The target is UPF0235 protein C3F10_08020: MARLSVRVTPRASRDSVEGFDADGTLRVRVTAAPADGAANAAVTKLLARTLDLPGRDIVLVSGATARQKVFEIPVELAEARTRVDAHRNR

The starting antibody Fv, with heavy (H:) and light (L:) chains each numbered sequentially, is: VH: QVQLVQSGAEVKKPGASVKVSCKGSGYTFTDYQIHWVRQAPGQRLEWIGEIQPQTGMTKYNQKFKGRVTLTVDISASTAYMELSSLRSEDTAVYYCARYFRGRGRSGLDIWGQGTLVTVSS VL: DVVMTQSPLSLPVTPGEPASISCRSSQSVQTSTGNNYLNWYLQKPGQSPQLLIYGASIRFSGVPDRFSGSGSGTDFTLKISRVEAEDVGVYYCMQNLHDEPTFGQGTKVEIK

Folding the sequences together gives this model.
């Protein structure tokens, strides 16, 4: 298990993964509004698609109401970075 | 040592509700999801839903739309399944099971003993 | 929903002989990185299900090595090299890649 830091831009024009910052934070955009957990669900779905994992295996552990979130994922961060890079190059 | 212990058998009338408990012991309760699965007499296993204890996040089988509610009490290390508007077709053994995940692999590794719910008029 | 289809549904066996159970999914349960989200469970008479195999081929802790799983994508097999009396029960495959986990119909293994 690894902890993935994510920074979320809600109410974007489309769902997308923008890549990692220098500090290791993954930047993502979602169309969902930040209310009622919609952004959390949208980010989880986006990560599942990007990381090629079942959505139930990606667990929000911090930042439920914040733009800065932490997810627990069943792959190491080096592998997550590889999958993000592969996803972005498609 | 790791176990899930469920509440006892229930007999209900159509239209009533039932709430089944599932107490975990021997492990860190918040580290694992709890899934609920039922089995009507002579039938296959059927997934009902899942809950993440840390967040309270749930997913449900669409078949049960609006009739099932999953909750947890972290301080008691206990998960609950409530099924409302009971029908005779809901007569089944209801199981809770612990869900492990890691490195592209997952499964239901610990199961409760099952709770028979009988719905009859 | 991903439909899981098992074959056969009933499997009478003589003790000491092999058994083989097929499971086919209507959609791939394998990720692009090669991981198969396919489990096998045994439900012995009057008992809760127990995990036998996960990741299509990995035996769960304490499961005897006469049980083996194989396959990928949409086609999977559980084999029992020498069936013992304690192996009787209903075997289920399950996928947990997709949003709603789904089980096969079950294969009842019994001594003839």

All structures and outcomes here are computed predictions, and none comes from an assay.

## Variant 1: CDR-L1

L:p.Ser32Asn is predicted to leave the binder's hold on the target tighter than the starting design's. Both residues hydrogen-bond to target Asp52 through their backbone, but asparagine trades serine's side-chain bond for packing against it. Elsewhere, H:Arg101 gains a hydrogen bond to the backbone of target Asp57, so the benefit may be partly indirect. The change is kept.

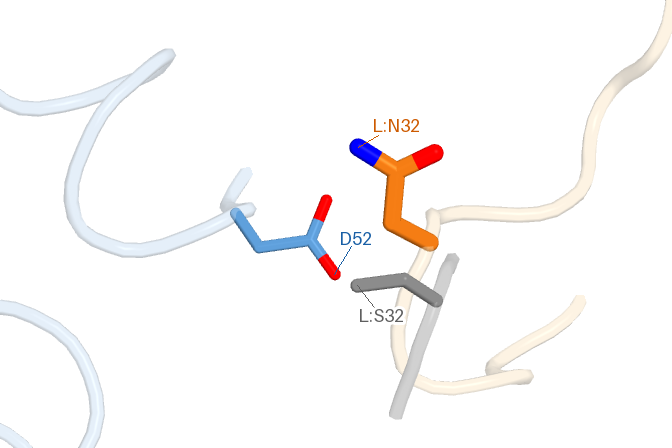
L:p.Ser32Asn beside target Asp52, with the old side chain gray, the new one orange and the target blue. The close-ups each come from a single predicted structure, whose polar contacts are dashed; the text goes by what most predictions agree on, which may be fewer bonds.

## Variant 2: CDR-H2 and CDR-H3

H:p.Thr55Asp/H:p.Arg103Pro probably improves binding in the model. H:Asp55 only grazes target Leu60, as threonine does, while H:Pro103 gives up a backbone-to-backbone hydrogen bond with target Pro74. These contacts do not explain the gain. Proline might stiffen the loop usefully, but neither change is tested alone. Both carry forward.

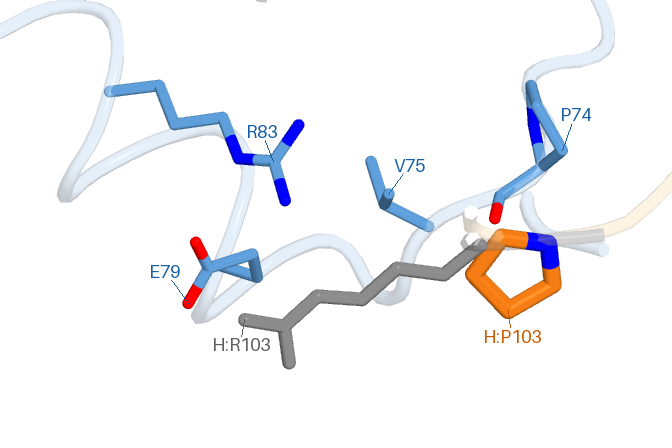
H:p.Arg103Pro with target Pro74, Val75, Glu79 and Arg83.

## Variant 3: CDR-H1

The H:p.Gln33Leu variant is expected to bind more weakly than the best design so far. Glutamine hydrogen-bonds to the backbone of target Arg56. Leucine has no polar group to do so and merely brushes target Arg56 and Val59, which plausibly accounts for the loss. H:Gln33 stays.

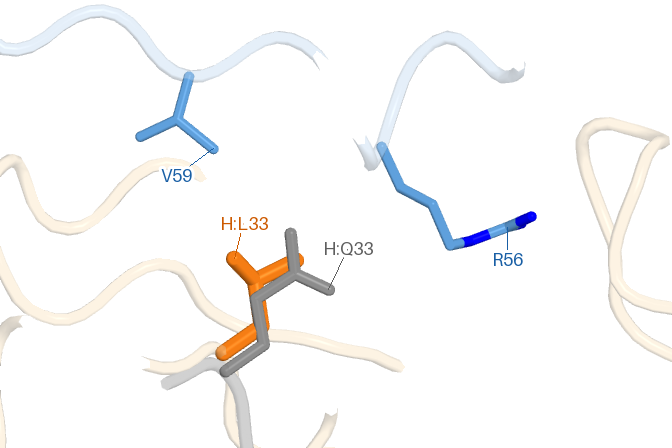
H:p.Gln33Leu with target Arg56 and Val59.

## Variant 4: CDR-L3

The predicted effect of L:p.Pro101Val is that binding gets stronger. Proline rests against target Arg56, whereas valine hardly reaches it, so direct contact offers no explanation. Removing the proline ring may let the loop settle better around that arginine. L:Val101 joins the design.

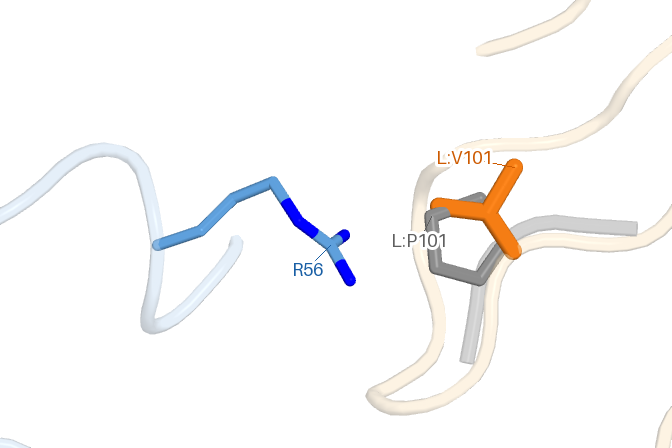
L:p.Pro101Val with target Arg56.

## Variant 5: CDR-H2 and CDR-L1

Should the binder carry H:p.Met57Phe/L:p.Asn32Ser, its affinity is predicted to fall. H:Met57 skims target Ala41 and H:Phe57 skims target Asn40, both marginal contacts. L:Ser32 restores its side-chain hydrogen bond to target Asp52 at the cost of packing, and L:Thr31 gains a bond there too. Undoing variant 1 may be the cause, though the phenylalanine could contribute. Neither change is kept.

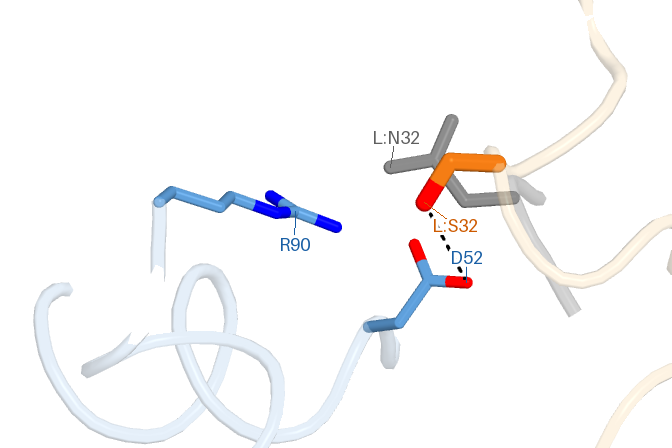
L:p.Asn32Ser with target Asp52 and Arg90.

## Variant 6: CDR-H3 and CDR-L3

H:p.Pro103Leu/L:p.Leu97Val leaves the modelled hold about as it is in the best design so far. H:Leu103 shifts its packing from target Pro74 to Val75, and the shorter L:Val97 draws back from target Pro54. These nonpolar swaps may each be tolerated, or their effects may cancel. Neither is adopted.

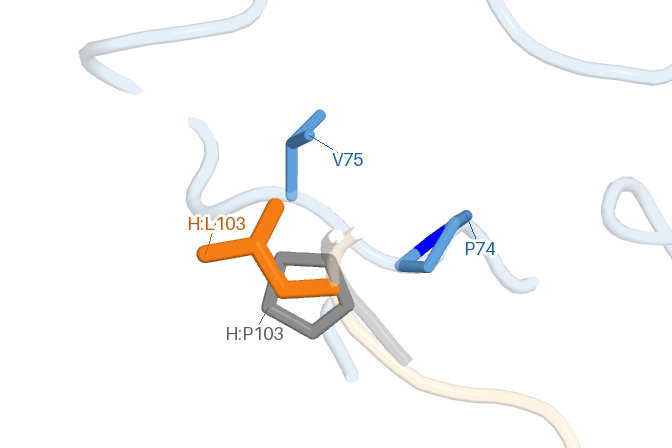
H:p.Pro103Leu with target Pro74 and Val75.

## Variant 7: CDR-L3

L:p.Leu97Tyr/L:p.Asp99Glu is predicted to impair binding. Tyrosine replaces leucine's packing against target Pro54 with glancing contacts, and L:Thr33 loses its packing and side-chain hydrogen bond with target Asp52. L:Glu99 retains the bond from its backbone to target Arg56. A poorly fitting ring is therefore the likelier cause, although it is not isolated. Both changes are dropped.

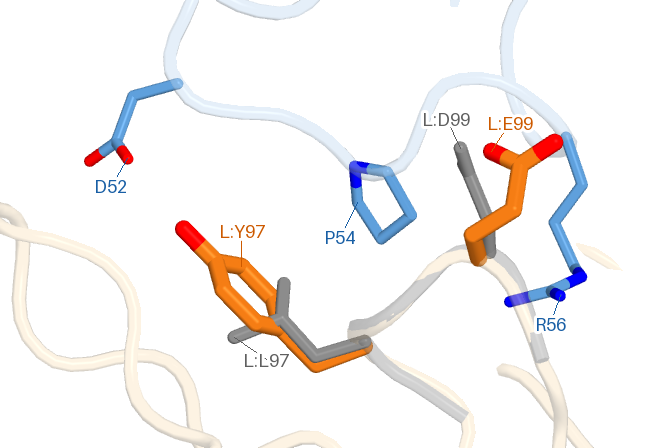
L:p.Leu97Tyr/L:p.Asp99Glu with target Asp52, Pro54 and Arg56.

## Variant 8: CDR-H3

The H:p.Tyr99Leu variant is expected to show weaker binding than the best design so far. Tyrosine does two jobs, lying against target Arg56 and hydrogen-bonding to target Asp57, and leucine does neither. Packing by H:Pro103 and L:Thr31 also disappears. A new bond from L:Tyr37 to target Asp57 apparently cannot compensate, and H:Tyr99 stays.

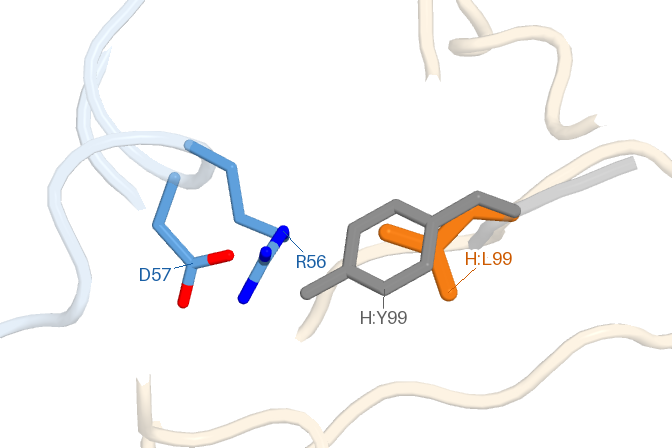
H:p.Tyr99Leu with target Arg56 and Asp57.

## Variant 9: CDR-H1

The computed effect of H:p.Gln33Asp is that binding gets weaker. Although its charge complements target Arg56, the shorter aspartate forms no salt bridge and loses the bond to that residue's backbone. H:Gln52 picks up such a bond but stops packing against target Val59, while H:Tyr99 loses its bond to target Asp57 and H:Arg101 leaves target Met1. Together with variant 3, this suggests that both reach and polarity matter. H:Gln33 is retained.

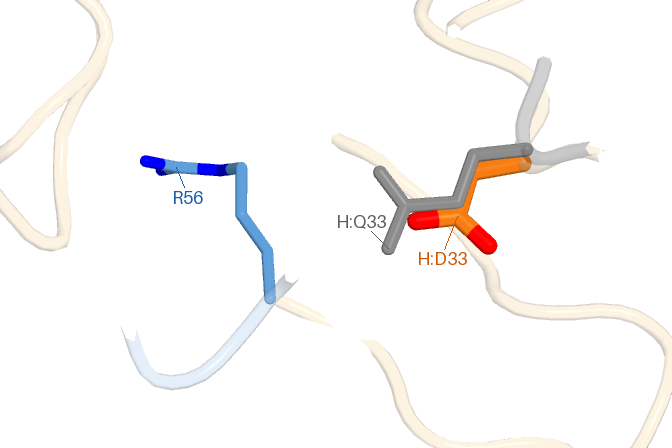
H:p.Gln33Asp with target Arg56.

## Variant 10: CDR-L3

Should the binder carry L:p.His98Gln, its predicted affinity holds about steady. Either residue bonds to target Arg56 through its own backbone, which probably makes the side chain less important. H:Lys59 gains packing against target Arg56 as H:Pro103 loses it at target Pro74. The change is not taken up.

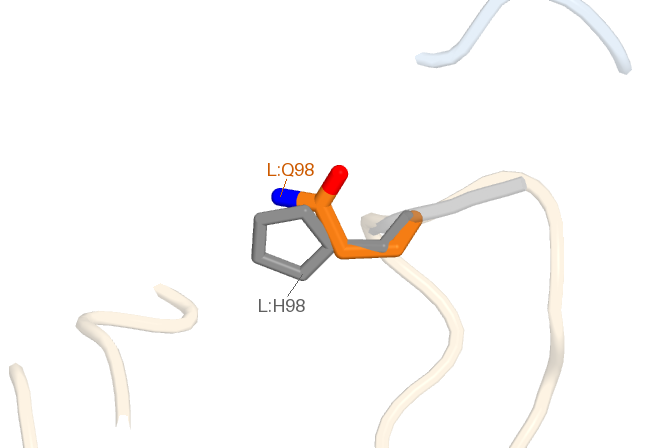
L:p.His98Gln, with no target residue near enough to draw.

## Variant 11: CDR-H1 and CDR-L1

H:p.Gln33Trp/L:p.Asn32Arg leaves the predicted hold looser than in the best design so far. Tryptophan lies against target Arg56 but forfeits the bond to its backbone. L:Arg32 keeps asparagine's contacts, adding a salt bridge to target Asp52 and a hydrogen bond to the backbone of target Arg49. Losing H:Gln33 fits the earlier declines, but the arginine's own effect is unknown. Both are set aside.

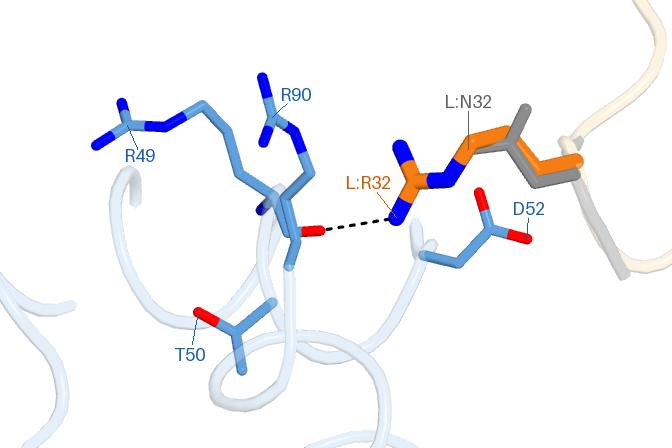
L:p.Asn32Arg with target Arg49, Thr50, Asp52 and Arg90.

## Variant 12: CDR-H2 and CDR-L3

H:p.Gln52Phe/L:p.Leu97Phe is predicted to impair binding severely. The rings preserve packing against target Val59 and Pro54, and L:Phe97 also reaches target Leu53. However, H:Gln54 comes away from target Val59, and L:Thr33 loses both hydrogen bonds to target Asp52. New bonds form from L:Asn32 to target Asp52 and from L:Thr33 to target Arg83. The bulk of either ring, or both, may be displacing its neighbours. Neither is kept.

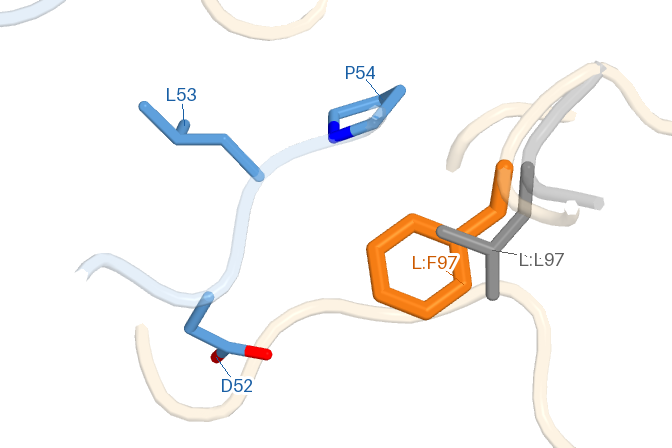
L:p.Leu97Phe with target Asp52, Leu53 and Pro54.

## Variant 13: CDR-L1

The L:p.Thr33Lys variant is expected to bind on par with the best design so far. Lysine keeps the bond from its backbone to target Asp52 and the packing against target Asp52 and Arg83. Only threonine's hydroxyl bond goes, suggesting that it is dispensable. L:Thr33 remains.

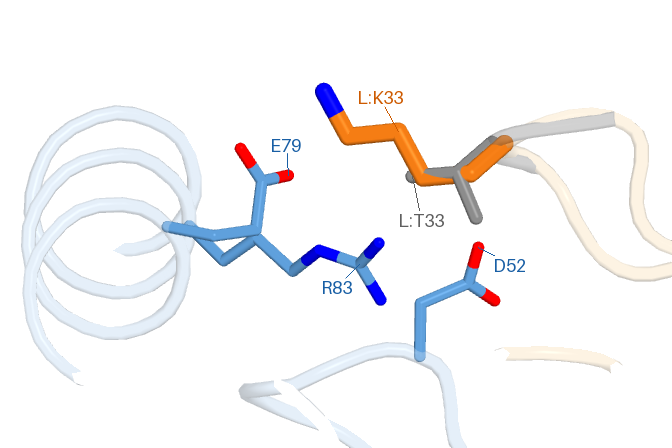
L:p.Thr33Lys with target Asp52, Glu79 and Arg83.

## Variant 14: CDR-L3

The modelled effect of L:p.Val101Asp is that binding gets much weaker. Aspartate forms a salt bridge with target Arg56, which valine scarcely contacts, so the contacts alone do not explain the drop. That arginine already pairs with H:Glu50, and a second carboxylate may cost more in lost hydration and repulsion than it returns. L:Val101 stays.

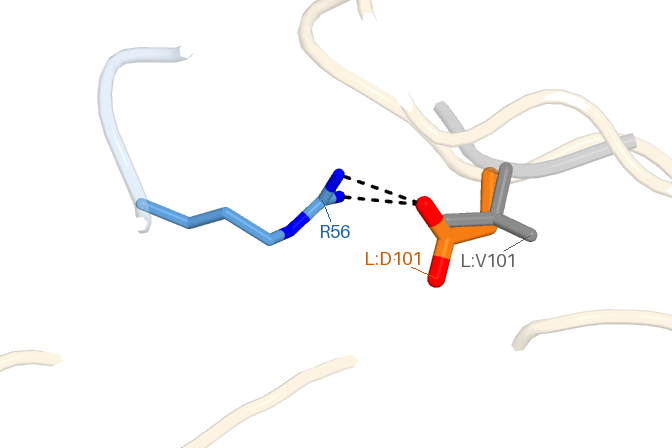
L:p.Val101Asp with target Arg56.

## Variant 15: CDR-L1

Should the binder carry L:p.Thr33Arg, its affinity is expected to hold roughly steady. Arginine keeps the backbone bond to target Asp52 but loses threonine's other contacts there. It forms a salt bridge with target Glu79 while packing against the like-charged target Arg83, effects that may offset each other. As with lysine, the backbone bond seems to matter most. The change is not adopted.

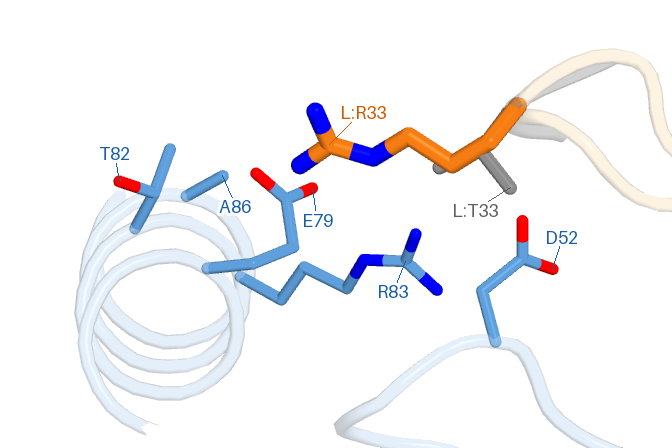
L:p.Thr33Arg with target Asp52, Glu79, Thr82, Arg83 and Ala86.

## The resulting design

The best design overall carries H:p.Thr55Asp/H:p.Arg103Pro/L:p.Ser32Asn/L:p.Pro101Val and is predicted to bind far better than the start. In its confidently modelled interface, H:Asp55 packs against target Leu60 and hydrogen-bonds to its backbone, and H:Pro103 rests on target Pro74.

Its sequence is: VH: QVQLVQSGAEVKKPGASVKVSCKGSGYTFTDYQIHWVRQAPGQRLEWIGEIQPQDGMTKYNQKFKGRVTLTVDISASTAYMELSSLRSEDTAVYYCARYFRGPGRSGLDIWGQGTLVTVSS VL: DVVMTQSPLSLPVTPGEPASISCRSSQSVQTNTGNNYLNWYLQKPGQSPQLLIYGASIRFSGVPDRFSGSGSGTDFTLKISRVEAEDVGVYYCMQNLHDEVTFGQGTKVEIK

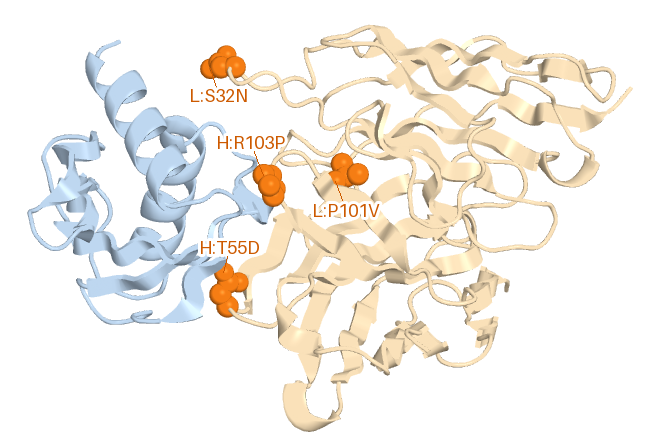
The final complex, with the target pale blue, the binder pale orange and the changed side chains as orange spheres.

## What this target wants

The predictions favor a binder built around target Arg56. It receives a salt bridge from H:Glu50, a bond to its backbone from the amide of H:Gln33, and bonds from the backbones of L:Asn96, L:His98 and L:Asp99. H:Tyr99 supplies a ring against it and a hydroxyl for target Asp57, while H:Arg101 pairs with target Glu72.

Around target Asp52 and Pro54, the predictions favor L:Asn32, backbone hydrogen bonds from CDR-L1, and a modest aliphatic side chain such as L:Leu97. They also prefer neutral L:Val101 and the pair H:Asp55 and H:Pro103. L:Thr33 and L:His98 tolerate the polar replacements tried.

The predictions argue against replacing H:Gln33 or H:Tyr99, against an acid in place of L:Val101 and, on evidence from paired changes only, against aromatic rings in place of L:Leu97 or H:Gln52. No variant that adds a salt bridge improves predicted binding, so preserving the existing fit looks more useful than adding charge pairs.